# Side-chain swaps in a minibinder against a ribosomal subunit interface protein

The target was the ribosomal subunit interface protein from an unclassified Moritella.

Target sequence: MKIQINTDKNISGQDELTQSVEDVLRSDLSRFSEQITRIEVHLSDENSSAKSGAADKRCLLEVRLAGERPIAINEHAETIWEAVTDASQQMVNLLETELAKHSKW

Starting binder sequence: GERERRRLLAEAKALMRRVFGGRERERAERLARELDRLDNNAMYNAKSFLYERFFRAQRDGDTERAAQVRAVLDVVTRLQDVMKELAEEAAAQ

All structures and outcomes here were computed rather than measured, and real binding may differ.

## Round 1: Y44H, K47H, S48G

Swapping Y44H, K47H and S48G into binder helix 3 gave a far poorer predicted binder than the starting design. Binder Y44 had rested against target N6 and H42 and hydrogen-bonded to target E40. Binder K47 had formed a salt bridge with target E62, and binder S48 had hydrogen-bonded to target R58 and N74. The variant could not be placed reliably, so its contacts were unknown. The starting design remained the current lead.

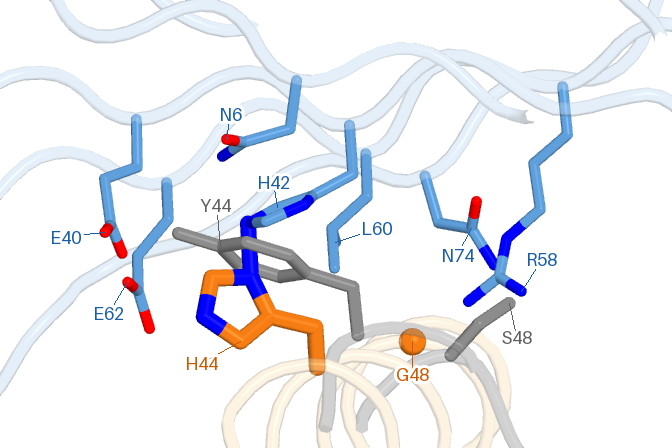
Binder Y44H and S48G near target N6, E40, H42 and R58, with old side chains in gray, new ones in orange and target residues in blue. In every panel, a dashed line is a polar contact in that particular model; a bond that most other predictions lack is treated as absent in the text.

## Round 2: N45M, S48V, E52K

With N45M, S48V and E52K in helix 3, the design ranked lower than the current lead. Binder N45 and S48 had both hydrogen-bonded to target R58, and binder E52 to target H76. Methionine and valine side chains are ill suited to such bonds, and lysine reversed a charge, but without a dependable pose these were only possible causes.

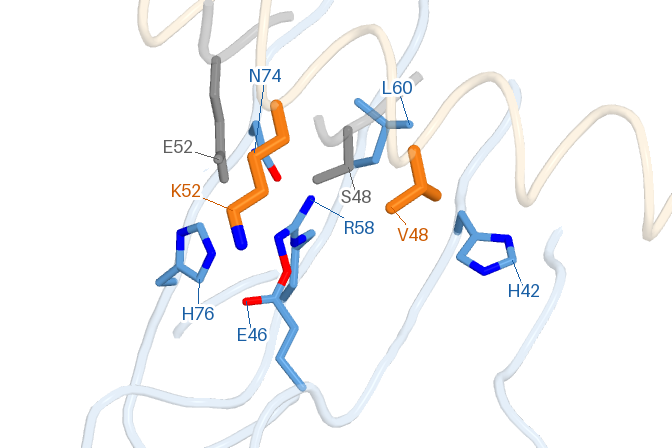
Binder E52K and S48V with target E46, R58, N74 and H76.

## Round 3: N40Y, K47H, Y51R

The predicted effect of the helix 3 swaps N40Y, K47H and Y51R was strongly negative. Binder N40 had hydrogen-bonded to target N6. Binder Y51 had lain across target strand residues L60, E62 and A72, and both it and binder K47 had made polar contacts with that glutamate. No trustworthy pose emerged, though losing the aromatic ring and the lysine together may have undone this patch.

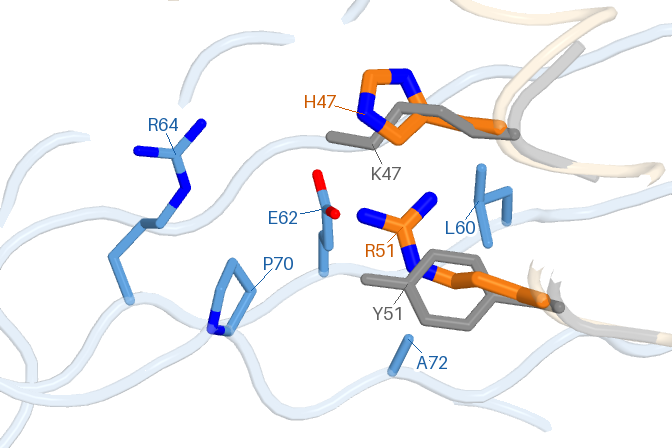
Binder Y51R and K47H, laid onto the earlier design's pose, beside target L60, E62, R64 and A72.

## Round 4: N41D, E52F, K84R

N41D and E52F in helix 3, with K84R in helix 4, were predicted to weaken binding greatly. Binder N41 and E52 had hydrogen-bonded to target H42 and H76, respectively. Binder K84 had engaged target Q4 and E40 while sitting near the target's positive R38 and R64. The variant's placement was uncertain, and no single swap could be blamed.

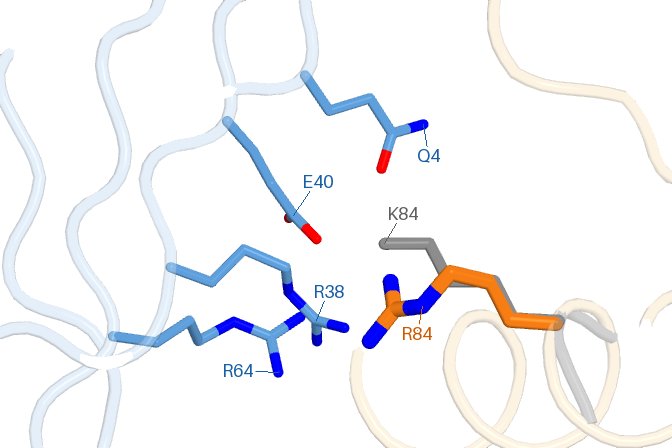
Binder K84R, laid onto the earlier design's pose, with target Q4, R38, E40 and R64.

## Round 5: Y44I

Y44I alone, in helix 3, made a poorer predicted binder. Isoleucine lacks the ring that had met target N6 and H42 and the hydroxyl needed to bond with target E40. Its own contacts could not be resolved, but the result suggested that tyrosine was useful among the starting design's neighbouring residues.

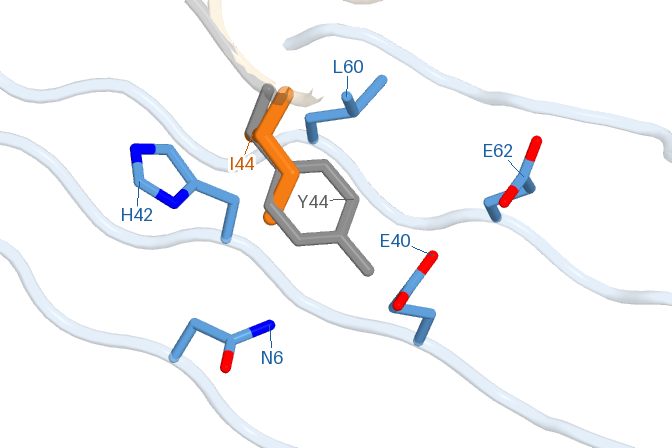
Binder Y44I beside target N6, E40 and H42.

## Round 6: N45Y, S48Y, T77Q

The variant carrying N45Y, S48Y and T77Q ranked lower. In helix 3, two compact hydrogen-bond partners of target R58 became bulky rings. In helix 4, binder T77 had only grazed target R64 and P70. Crowding near target R58 was plausible, but the modelled complex was too uncertain to show it.

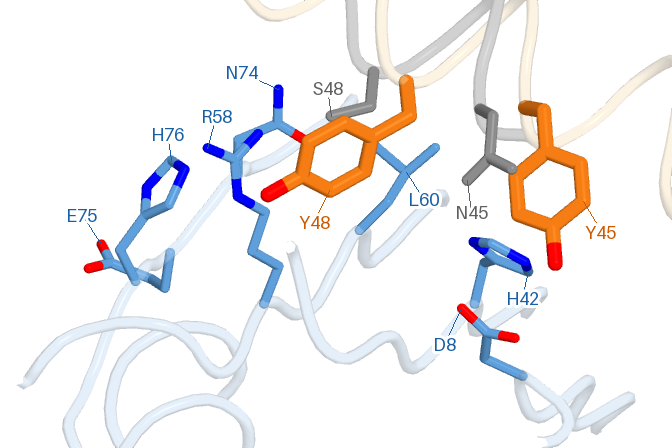
Binder S48Y and N45Y with target D8, H42, R58 and N74.

## Round 7: D81E

The single helix 4 swap D81E had a negative predicted effect. Binder D81 had formed salt bridges with target R38 and R64. Glutamate kept the charge while adding a methylene group, so reach or flexibility probably mattered here, although no reliable pose was available to check this.

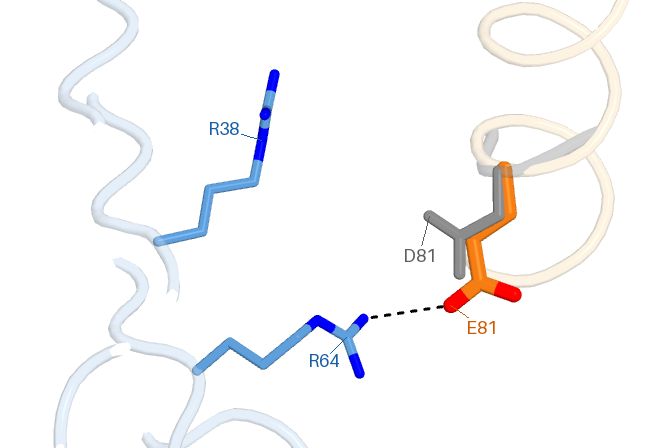
Binder D81E with target R38 and R64.

## Round 8: Y44W, F55L, D81A

Together, Y44W, F55L and D81A ranked far below the current lead. Alanine removed the helix 4 charge that had paired with target R38 and R64. In helix 3, leucine replaced the ring lying on target A72, and tryptophan enlarged the side chain facing target N6 and H42. The binder found no settled position, and the three effects could not be separated.

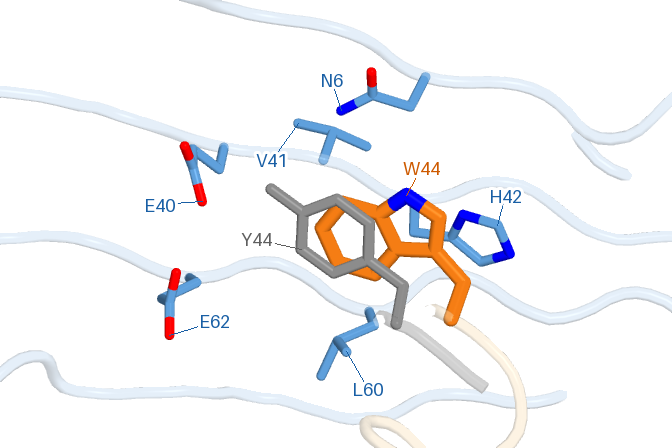
Binder Y44W near target N6, E40, V41 and H42.

## Round 9: N45S, E52D, T77L

N45S, E52D and T77L were predicted to weaken binding. Both helix 3 swaps shortened polar side chains, perhaps putting their former hydrogen-bond partners, target R58 and H76, out of reach. With the pose in doubt, the role of leucine in helix 4 could not be read.

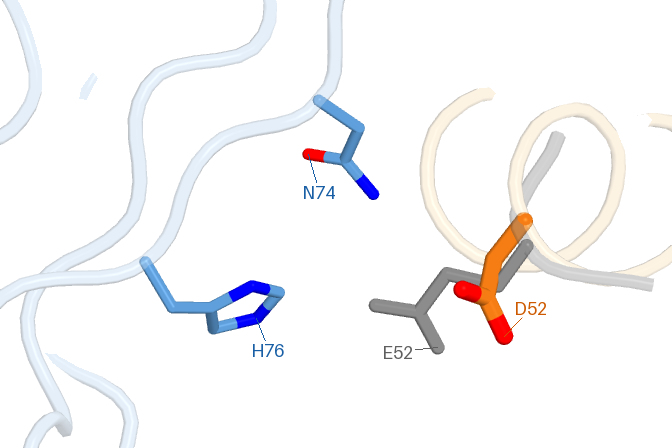
Binder E52D, laid onto the earlier design's pose, with target N74 and H76.

## Round 10: T77I

T77I in helix 4 produced a better predicted binder and became the current lead. Where threonine had only brushed target R64 and P70, isoleucine packed against that loop proline. Trading a hydroxyl for more hydrocarbon likely suited the nonpolar ring. Elsewhere, binder K47 gained a salt bridge with target E40.

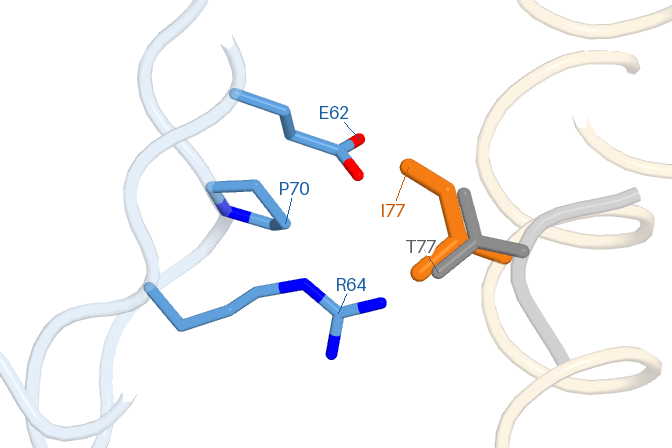
Binder T77I with target E62, R64 and P70.

## Round 11: R37S, N40I, S48A

Adding R37S, N40I and S48A had a positive predicted effect, and all three joined T77I in the current lead. Binder position 37, in helix 2, had no consistent target contact before or after. In helix 3, binder N40 had skimmed target Q4 and N6, and isoleucine skimmed only the latter. Binder A48 still leaned on target R58 but lacked serine's hydrogen bond to it. These contacts did not explain the gain.

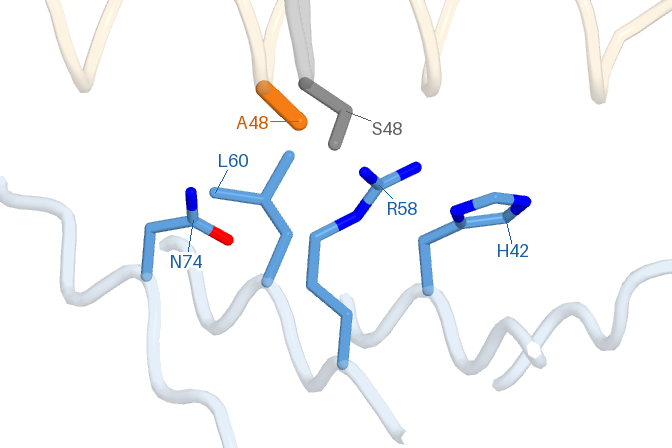
Binder S48A beside target H42, R58, L60 and N74.

## Round 12: I40V, A48I, D81A

A much poorer predicted binder resulted from I40V, A48I and D81A. Binder I40 had made little contact, whereas binder A48 had sat against target R58 and binder D81 had paired with target R64. Extra bulk in helix 3 and the missing charge in helix 4 were the likelier causes, though the variant had no credible pose.

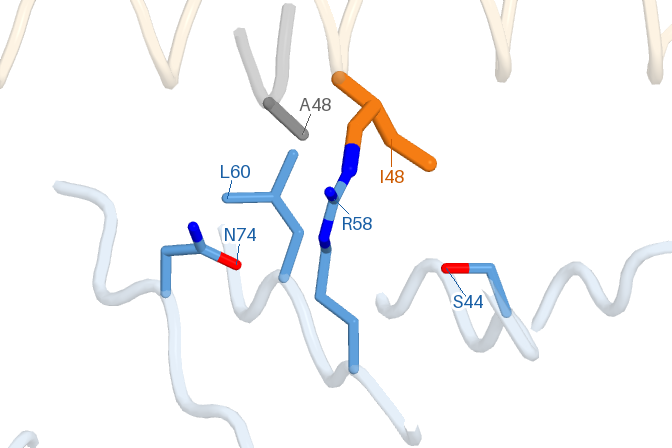
Binder A48I with target S44, R58, L60 and N74.

## Round 13: A48L, Y51W, D74N

The design with A48L, Y51W and D74N ranked far lower. In helix 3, binder L48 met target L60 instead of target R58. Binder W51 kept tyrosine's contacts and also reached target P70 and I71. In helix 4, binder position 74 shifted its faint contact from target R69 to target P70.

Binder E52, F55 and R70 gained contacts with target R58, N74 and P70, respectively. However, binder N41 lost its hold on target D8 and H42, and binder N45 lost its hydrogen bond to target R58. The larger side chains may have shifted helix 3, engaging one end at the expense of the other.

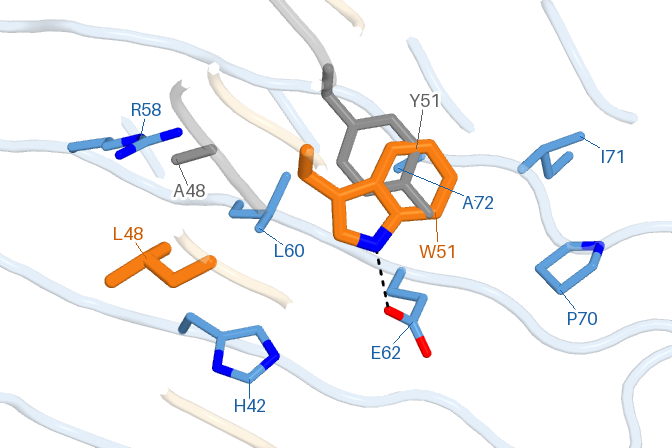
Binder Y51W and A48L with target R58, L60, E62, P70, I71 and A72.

## Round 14: Y44F, N45E, A48T

For Y44F, N45E and A48T, all in helix 3, the predicted effect was sharply negative. In the current lead, binder Y44 hydrogen-bonded to target N6, which a phenylalanine side chain cannot do. Binder N45 bonded to target D8 and R58, so glutamate may have been repelled by the aspartate. Threonine added a branch beside target R58. The new contacts could not be established.

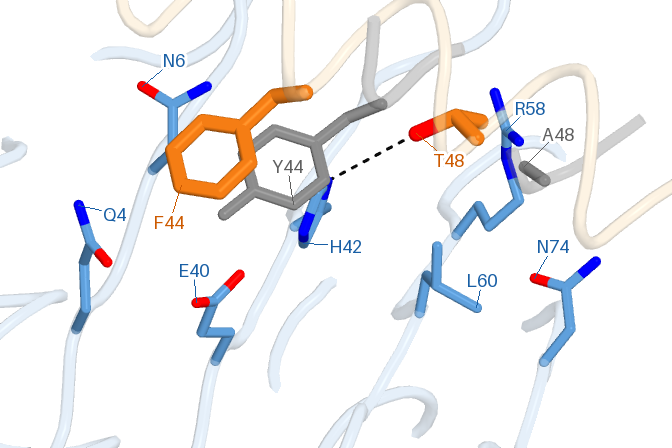
Binder Y44F and A48T near target N6, E40, H42 and R58.

## Round 15: N41D, D81E, K84R

N41D, D81E and K84R gave a poorer predicted binder. In helix 3, binder D41 kept the contacts with target D8 and H42. In helix 4, binder E81 still paired with target R64. Binder R84 retained the salt bridge to target E40, but lost the hydrogen bond to target Q4 and pressed against the like-charged target R38. Binder K47 no longer sat near target R64. These modest changes did not clearly account for the drop.

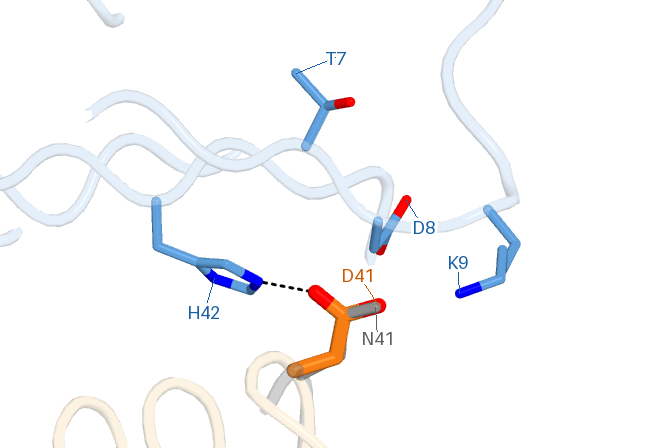
Binder N41D with target T7, D8, K9 and H42.

## Round 16: N45Y, Y51H, E52A

The helix 3 swaps N45Y, Y51H and E52A were predicted to weaken binding severely. Binder N45 had bonded to target D8 and R58, while binder E52 had only lightly met target N74 and H76. Histidine may have covered target L60, E62 and A72 less well than tyrosine, but the variant's position was too doubtful to tell.

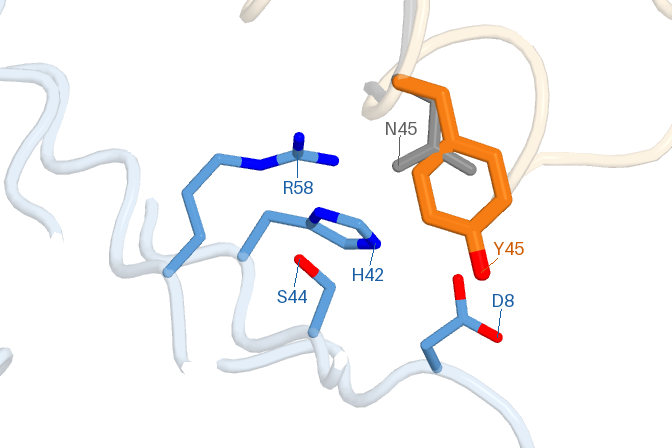
Binder N45Y, laid onto the earlier design's pose, with target D8, H42, S44 and R58.

## Round 17: N41S, Y44I, K84L

With N41S, Y44I and K84L, the design ranked higher and became the current lead. In helix 3, binder N41 had contacted target D8 and H42, whereas serine hydrogen-bonded to target N6, including through the backbone. Binder I44 packed against target Q4, N6 and E40, giving up tyrosine's hydrogen bond to target N6 and contact with target H42. In helix 4, binder L84 gave up lysine's bonds to target Q4 and E40, but also removed a positive charge near target R38.

Neighbours changed partners too. Binder N45 and A48 left target R58 for target N6 and H42, respectively, and binder E52 settled against that arginine. Since Y44I alone had ranked lower in round 5, its effect probably depended on the surrounding swaps and this rearranged interface.

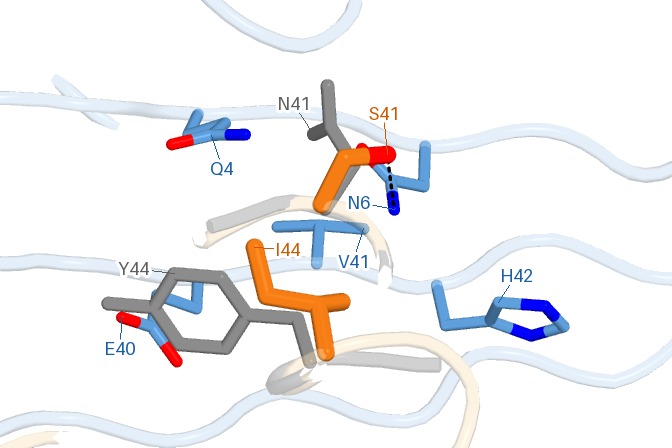
Binder Y44I and N41S, with the old binder laid onto the new pose, near target Q4, N6, E40 and H42.

## Round 18: S41N

The helix 3 swap S41N was predicted to weaken binding, so serine stayed. Asparagine kept the backbone hydrogen bond to target N6 and packed against that residue, but its other hydrogen bond went to target Q4 instead. The shorter serine apparently fitted target N6 better in this arrangement.

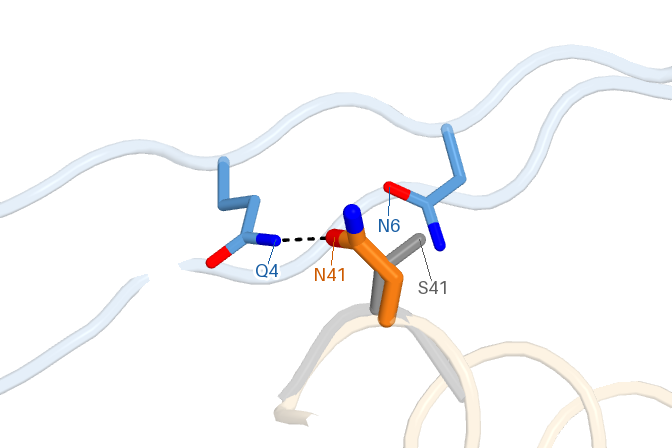
Binder S41N with target Q4 and N6.

## The final design

The design from round 17 was the best overall and a far better predicted binder than the start, with a confidently modelled interface. It carried R37S, N40I, N41S, Y44I, S48A, T77I and K84L.

Final binder sequence: GERERRRLLAEAKALMRRVFGGRERERAERLARELDSLDISAMINAKAFLYERFFRAQRDGDTERAAQVRAVLDVVIRLQDVMLELAEEAAAQ

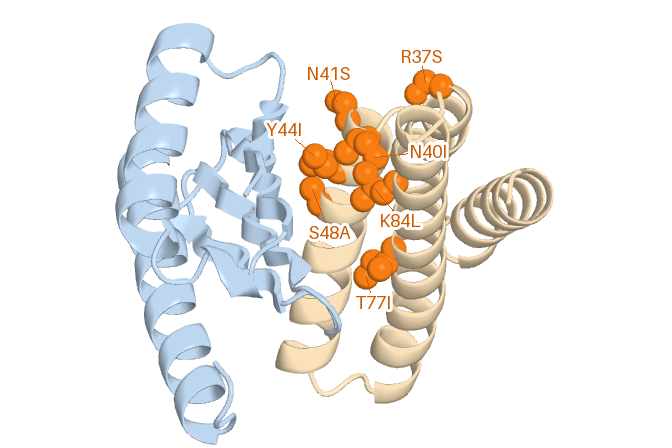
The whole final complex, with the target in pale blue, the binder in pale orange and side chains that differ from the start as orange spheres.

## What this target wants from a binder

The predictions favored binder helix 3 lying across the target's strands. At one end, compact polar S41 and N45 hydrogen-bonded to target N6, while aliphatic binder I40 and I44 packed against target Q4, and small binder A48 against target H42. Farther along, positive binder K47 paired with target E40 and E62, and aromatic binder Y51 and F55 covered the patch around target L60 and A72. Acidic binder E52 engaged target R58, N74 and H76.

On helix 4, they favored nonpolar I77 against target P70, acidic binder D74 and D81 opposite target R69 and R64, and polar binder Q80 bonding to target E40. Single swaps supported isoleucine over threonine at binder position 77, serine over asparagine at 41 and aspartate over glutamate at 81.

The predictions disfavored designs that put glycine or anything larger than serine at binder position 48, replaced binder K47, Y51 or E52, or removed the charge of binder D81, although those changes were only tried in combinations. Isoleucine at binder position 44 was favored only alongside other swaps, so the predictions argued against introducing it alone.